Q: Which surface of the target, archaeal prefoldin subunit beta, does this nanobody cover?

The target sequence is MVTEDIRQRLQMVVAELQSSAQQVASVSGQIKELEATLEHLSTQEEDRAVYRQSGPLLLEVSDRGKLSEDIEKTITTLKEHEQRLVVQEETLRTQYDQMVKQFEGS

The starting nanobody is QVQLAETGGGLVQPGGARTLSCAASESISDNAPMGWYRQAPGKPRELVAEILAFGYIIYGDSLKGRFTISRDNAANTVNLQMNNLAPEDTALYYCNAKVSDKDSSYDYWGQGTQVTVSS

The two are predicted to dock like this:
């Protein structure tokens, strides 16, 4: 029946809203974690060595400025992604509101 | 809210080895800094080792080569292998995680595990 069809669609949109909200929170958290890494690096003594693991090898990073630059570029990319997810969430919320009005009206 | 639980402390003889493990109560992002700090009586807490975003590692002064940090994201654990222990390594060892969400940043600490190096 039509009422049952709308009810099923509402359940799907609610699930998509929950998934979208979780994605936004996850990306936002990743951005803040990378920002914390940049801040932590900035408080370290200039001569404190930074390492990265490459398979079984522990390699010293020769250029900490390059490391910071790479993290900043990643943050910029994630912020652009976050913005797109926020817009998607707004679209889903509008769709949900319209479907609720349709379900309650007439 | 994340809870951190340290294990592996105890008594060890000079020159001995010990592995500390820190388990998180829930999944933590691979990019969240996690690591180990220690505090001996009457001294400030100091960095031992920390894994940062993208797996970069920093070690406290004079600890590189004797101590090795590793992270198992599937098990939500961070491990510290300590070798060639000396009485100066006697301290309470704390696990730390710097976790963020959309609105806030959190600095989580475990209760600590005691490592005592004595003859």
């Amino acid at each position: 029946m039509v009422t049952e069809d709308i009810r099923q669609r509402l359940q799907m949109v609610v699930a998509e809203l929950q998934s979208s909200a979780q994605q936004v929170a996850s990306v936002s958290g990743q951005i803040k974690e990378l920002e914390a890494t940049l801040e932590h690096l900035s408080t370290q003594e200039e001569d404190r060595a930074v390492y990265r693991q490459s398979g079984p090898l522990l390699l010293e990073v020769s250029d900490r400025g390059k490391l910071s630059e790479d993290i900043e570029k990643t943050i910029t990319t994630l912020k652009e992604h976050e913005q797109r997810l926020v817009v998607q969430e707004e679209t889903l919320r509008t769709q949900y509101d319209q479907m609720v009005k349709q379900f309650e009206g007439s | 809210q994340v809870q951190l639980a340290e294990t592996g402390g105890g008594l060890v003889q000079p020159g001995g080895a010990r592995t500390l493990s820190c388990a998180a109560s829930e999944s933590i992002s691979d990019n969240a800094p996690m690591g180990w700090y220690r505090q001996a009586p009457g001294k400030p807490r100091e960095l031992v080792a920390e894994i940062l975003a993208f797996g970069y590692i920093i070690y406290g002064d004079s600890l590189k080569g004797r101590f090795t940090i590793s992270r198992d994201n599937a098990a939500n654990t961070v491990n510290l292998q300590m070798n060639n222990l000396a009485p100066e390594d006697t301290a309470l060892y704390y696990c730390n995680a710097k976790v963020s969400d959309k609105d806030s940043s959190y600095d989580y600490w475990g209760q600590g595990t005691q490592v005592t190096v004595s003859s």

A: It covers one face of a helix and the neighboring loop and strand. With residues numbered sequentially along each chain, not by an antibody scheme, CDR1 and CDR3 meet the helix around target Lys32 and Glu33. CDR2 reaches from target Leu34 and His40 across to the strand, where binder Ile57 pairs its backbone with target Tyr51. All structures and outcomes here come from computation, not experiment.

Q: Each variant is compared with the best design so far, the incumbent. What do the binder replacements S29N and K102Q do?

A: The variant is predicted to bind worse. In CDR1, Ser29 hydrogen-bonds to target Glu33, while Lys102 in CDR3 rests against target Ser28. The variant cannot be placed reliably on the target, so its new contacts are unknown.

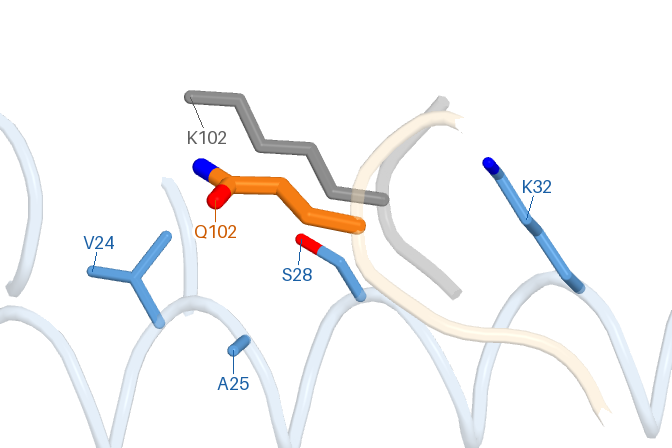
K102Q is shown near target Ser28 and Lys32, with the old side chain gray, the new one orange and target residues blue. Dashes in these pictures mark polar contacts in a single prediction; only those that persist from model to model count as bonds in the text.

Q: What about A32F with D101S?

A: They are predicted to impair binding. Binder Ala32 sits against target Glu33, and Asp101 grazes target Ser28, Gly29 and Lys32. A phenyl ring may crowd the helix, and serine gives up a negative charge near a lysine, but no dependable pose supports either idea.

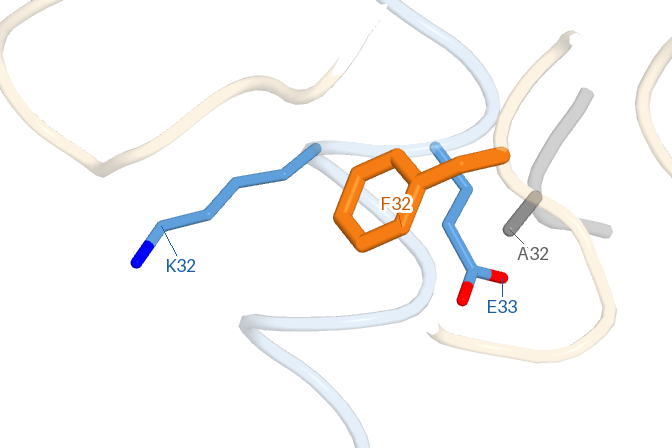
A32F is shown with target Lys32 and Glu33.

Q: And L52A with S100F?

A: Predicted binding is about the same. In CDR2, Ala52 keeps the leucine's contact with target Thr37 but loses Leu41. In CDR3, Phe100 reaches beyond target Lys32 to Glu33 and Ala36. CDR2 also gains backbone hydrogen bonds to target Arg52 and Gln53 while other contacts lapse, so gains and losses may cancel. The starting design remains the incumbent.

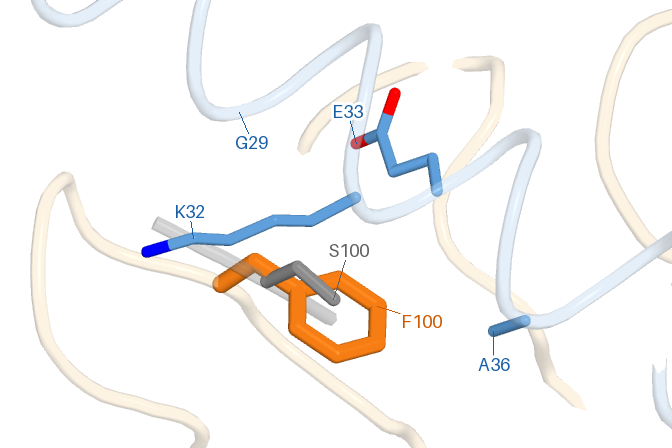
S100F is shown with target Lys32, Glu33 and Ala36.

Q: What happens with E50L and S100D?

A: This pair is predicted to bind worse, and its pose is uncertain. Leucine cannot make the hydrogen bond from binder Glu50 to target His40. Aspartate at 100 adds negative charge beside target Lys32, but also near Glu33. Either replacement could be responsible.

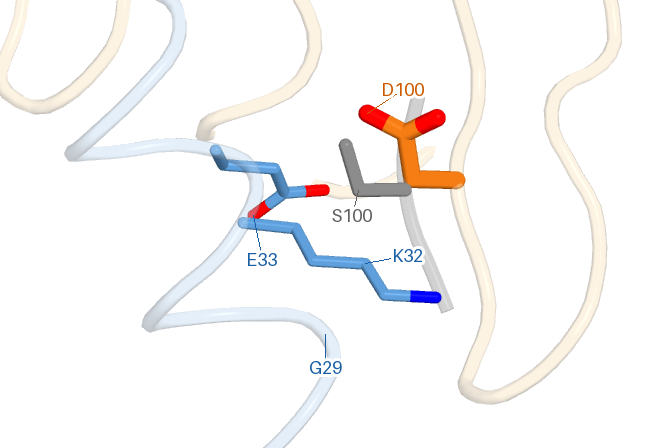
S100D is shown with target Gly29, Lys32 and Glu33.

Q: How do F54L and I58N fare, both in CDR2?

A: Together they are predicted to impair binding. Phe54 lies against target Leu34, Ile71 and Thr74, and Ile58 against target Gln44 and Val50. One replacement shrinks a hydrophobic side chain and the other makes one polar. The model finds no convincing placement for the variant.

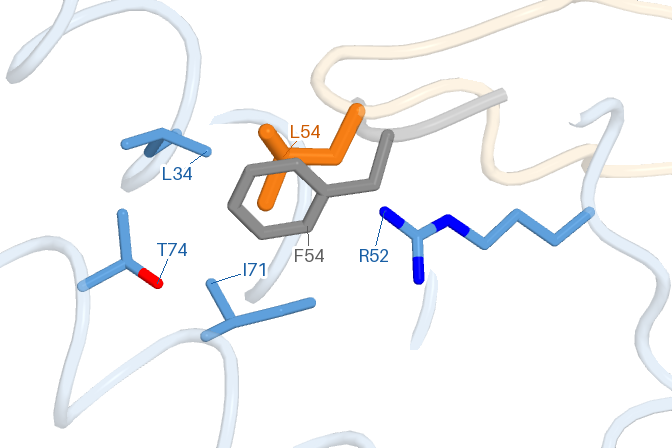
F54L is shown with target Leu34, Ile71 and Thr74.

Q: And F54L paired with M34V?

A: That variant is predicted to bind better and becomes the incumbent. Binder Leu54 keeps target Leu34 but loses Ile71 and Thr74, while binder Asn31 picks up target Glu33. Neither methionine nor valine at binder position 34 touches the target steadily, so the contacts do not readily explain the gain. Since Leu54 is tolerated here, I58N becomes the likelier cause of the previous loss.

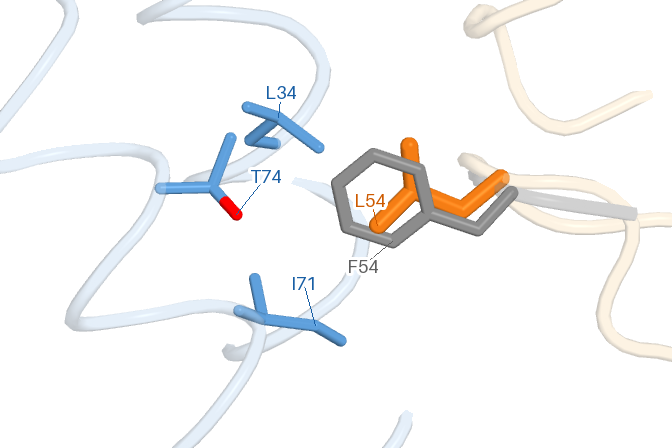
F54L is shown beside target Leu34, Ile71 and Thr74.

Q: What do D30E and N31L do in CDR1?

A: They are predicted to improve binding greatly, and both are carried forward. Asp30 has no steady contact and Asn31 rests on target Glu33, whereas Glu30 and Leu31 only brush that glutamate. Binder Ser29 loses its hydrogen bond, but binder Pro33 now lies against target Ala36, Thr37 and His40. The benefit may come from reseating the loop so that the proline ring meets the helix, though neither replacement can be credited alone.

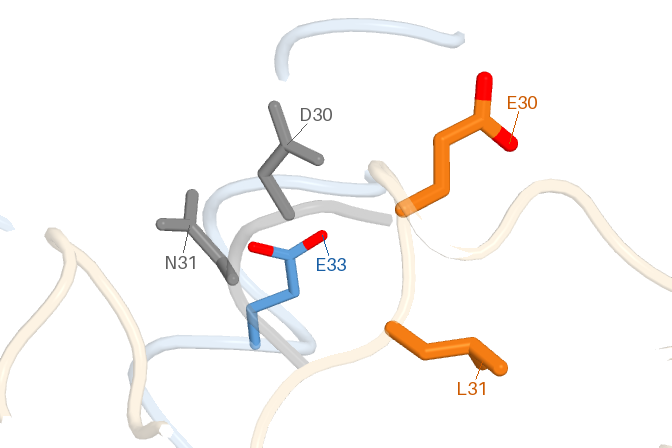
N31L and D30E are shown near target Glu33, with the old binder laid onto the new pose.

Q: What about E30K with S105N?

A: Predicted binding hardly changes, so the incumbent stays. Lys30 skims target Glu33 just as the glutamate does, despite its opposite charge. In CDR3, Ser105 hydrogen-bonds to target Glu39, while Asn105 simply leans on it. That bond appears dispensable.

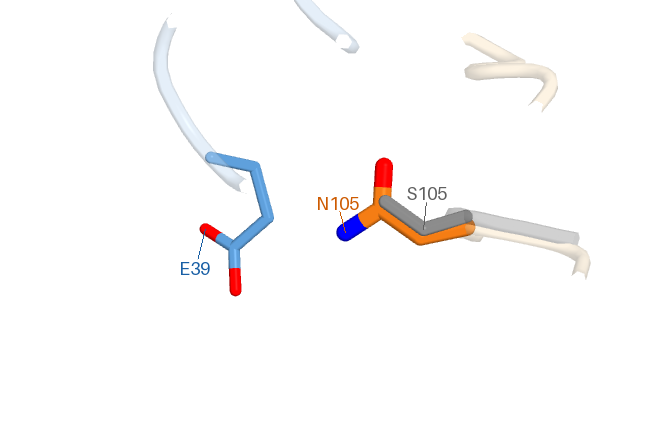
S105N is shown with target Glu39.

Q: And I58F with K98F?

A: The variant is predicted to bind far worse. Binder Ile58 fits against target Gln44 and Val50, and Lys98 in CDR3 lies along target His40. Rigid aromatic rings may be too bulky for these places, but without a trustworthy pose that remains an inference.

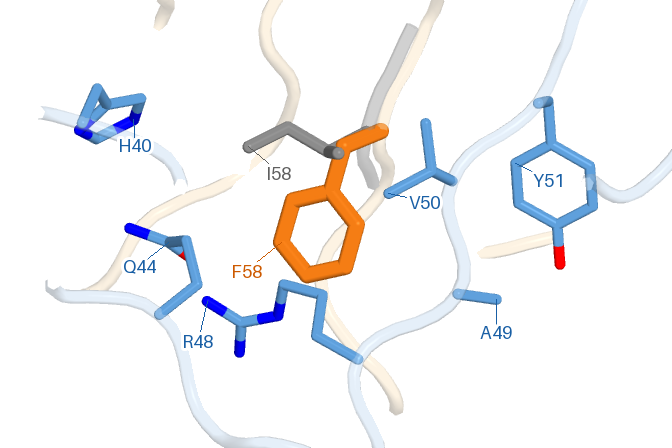
I58F is shown near target Gln44 and Val50, with the variant laid onto the earlier design's pose.

Q: How do A32G and V99D fare?

A: They are predicted to impair binding severely. Binder Gly32 loses the alanine's contact with target Glu33 and only grazes Ala36, while Asp99 loses the valine's light touch on target Ala36. Binder Ser100 no longer rests on target Glu35 and Ala36, and framework Leu47 leaves target Arg48. Glycine may loosen CDR1, and aspartate may be unwelcome near this acidic helix.

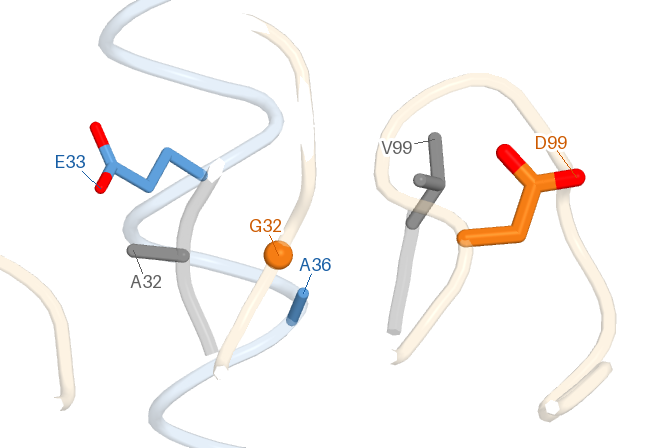
A32G and V99D are shown with target Glu33 and Ala36.

Q: What follows from S100L and S105K in CDR3?

A: Binding is predicted to stay about level, and neither is kept. Leu100 retains contact with target Glu35 and Ala36 but loses Lys32 and the serine's hydrogen bond to Glu35. Lys105 trades a hydrogen bond for a salt bridge with target Glu39. The changes may offset each other, or both may matter little.

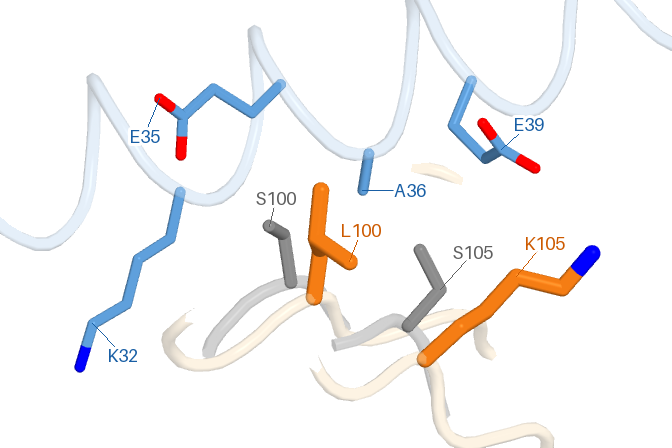
S100L and S105K are shown with target Lys32, Glu35, Ala36 and Glu39.

Q: And P33S with L54V?

A: Here the variant is predicted to bind much worse, with no reliable pose. Serine removes the binder ring that meets target Ala36, Thr37 and His40, along with its restraint on the backbone. Valine at 54 may be too short to reach target Leu34. Their shares of the loss cannot be separated.

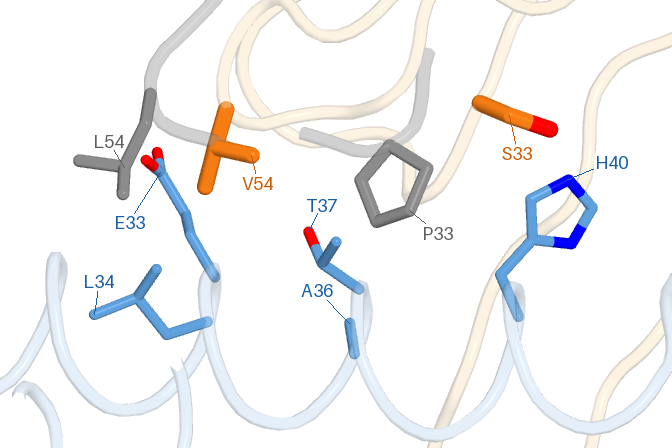
P33S and L54V are shown with target Leu34, Ala36, Thr37 and His40.

Q: What about K98L with V99I?

A: They are predicted to impair binding. Binder Leu98 keeps target His40 and adds Ala36, while Ile99 has no steady contact. Binder Ser29 and Leu31 engage target Glu33, but binder Ala32, Pro33 and Leu52 lose target Glu33, Ala36 and Thr37, respectively. The binder seems to shift on the helix, and losing a positive charge near target glutamates may also hurt.

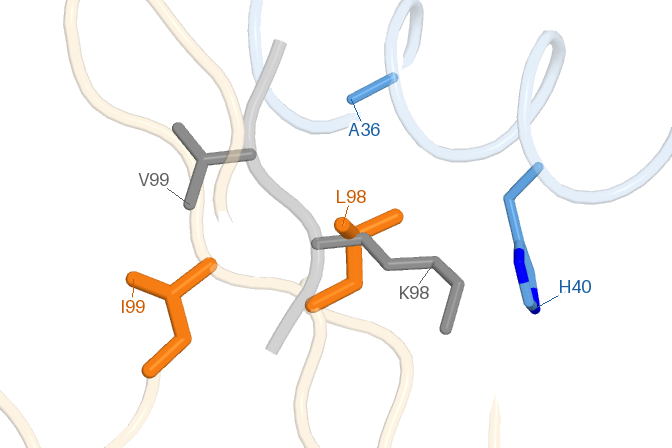
K98L and V99I are shown with target Ala36 and His40.

Q: What do E30R and S105E do?

A: They leave predicted binding essentially unchanged, and the incumbent stands. Binder Arg30 makes the same glancing contact with target Glu33. Binder Glu105 rests against target Glu39 without the serine's hydrogen bond. Charge seems to count for little at either position, perhaps because water can screen it.

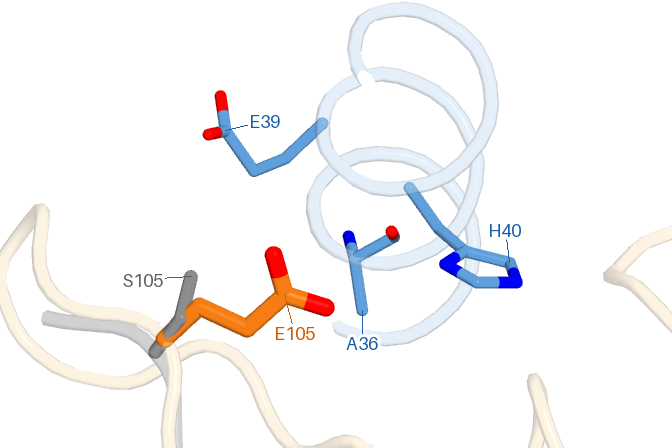
S105E is shown with target Ala36, Glu39 and His40.

Q: And I58V with K98E?

A: This combination is predicted to bind far worse. Binder Val58 keeps target Val50 but exchanges Gln44 for Arg48. Binder Glu98 hydrogen-bonds to target His40, yet brings its negative charge close to Glu39. Binder Pro33 and Ala53 both lose their packing against target Thr37. Repulsion is a plausible cause, though the shorter side chain at 58 may contribute.

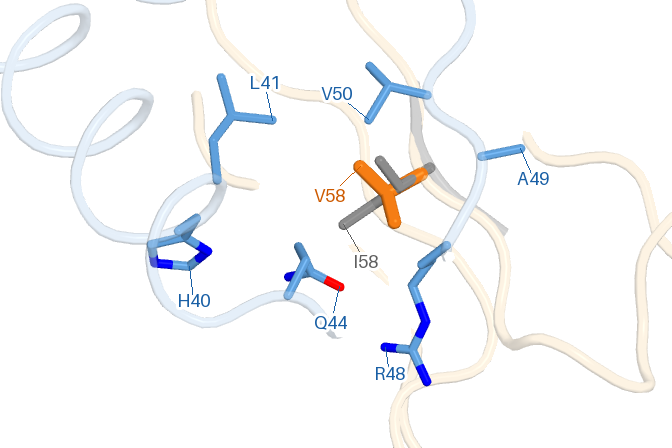
I58V is shown with target Gln44, Arg48 and Val50.

Q: How do Y59F and S105D fare?

A: Predicted binding is much the same, so neither is adopted. In CDR2, Phe59 keeps the tyrosine's contacts with target Tyr51 and Leu58 and adds a backbone hydrogen bond to Arg48, suggesting the hydroxyl is unnecessary. Binder Asp105 puts a like charge beside target Glu39, and binder Ser100 loses target Lys32, with no evident net cost.

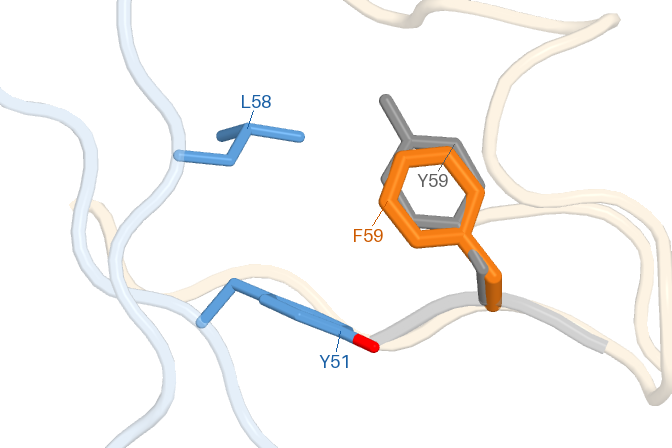
Y59F is shown with target Tyr51 and Leu58.

Q: What about G55S with Y56F in CDR2?

A: The variant is predicted to bind about as well as the incumbent, which stays. Ser55, like the glycine, only brushes target Tyr51 and Gln53. Phe56 preserves the tyrosine's contacts with target Val50, Arg52, Val61 and Leu67. This largely hydrophobic patch seems to use the ring more than the hydroxyl.

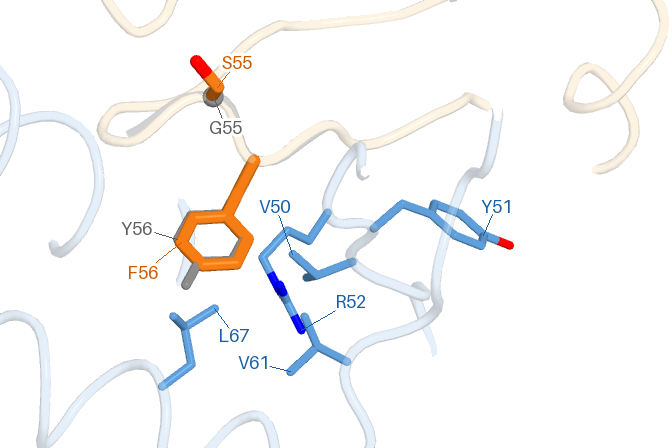
Y56F and G55S are shown with target Val50, Tyr51, Arg52, Val61 and Leu67.

Q: And A32M with S100P?

A: They are predicted to impair binding heavily. Binder Met32 still touches target Glu33. Binder Pro100 keeps target Lys32 and Ala36 but loses Glu35, and binder Pro33 leaves target His40. The leucine variant also lacks the hydrogen bond to target Glu35 and holds level, so a distorted CDR3 backbone or crowding by methionine seems a likelier explanation.

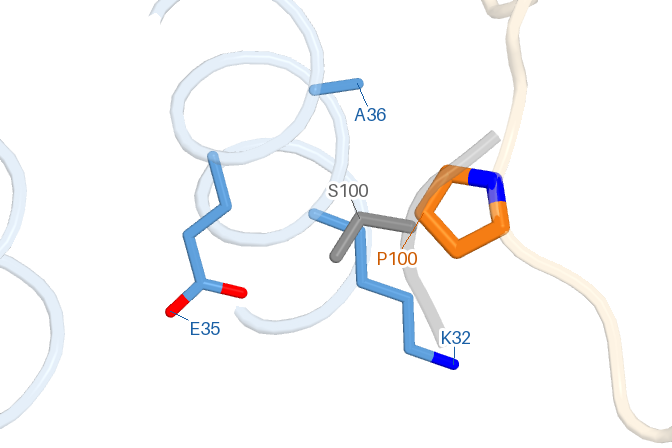
S100P is shown with target Lys32, Glu35 and Ala36.

Q: Which design is best overall?

A: The one carrying D30E, N31L, M34V and F54L. It has a confidently modelled interface and is predicted to bind far better than the start.

Its sequence is QVQLAETGGGLVQPGGARTLSCAASESISELAPVGWYRQAPGKPRELVAEILALGYIIYGDSLKGRFTISRDNAANTVNLQMNNLAPEDTALYYCNAKVSDKDSSYDYWGQGTQVTVSS

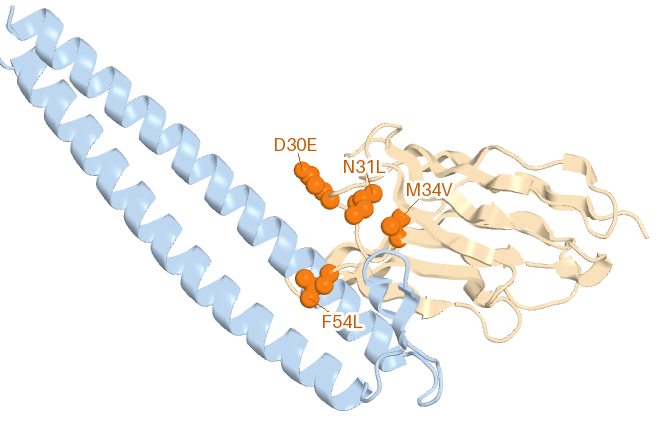
The whole final complex is shown with the target pale blue, the binder pale orange and the side chains that differ from the start as orange spheres.

Q: What does this target want from a binder?

A: The predictions favor a close fit along the helix. That means a small Ala32 against target Glu33, Pro33 over target Ala36, Thr37 and His40, and Leu54 on target Leu34. Binder Glu50 and Lys98 both meet target His40, while the backbone of binder Ala53 hydrogen-bonds to target Thr37.

Along the loop and strand, they favor aromatic rings at binder positions 56 and 59, isoleucine at 58, and the backbone pairing of Ile57 with target Tyr51. Salt bridges from binder Asp61 to target Arg48 and from binder Asp101 to target Lys32 flank the site. Binder positions 30 and 105 accept either charge, and 100 accepts serine, leucine or phenylalanine.

Because replacements come in pairs, the cautions are inferences. The predictions favor avoiding glycine or bulk at binder position 32, acidic residues at 98 to 100, proline at 100, and the loss of Pro33, Glu50, Ile58 or Lys98.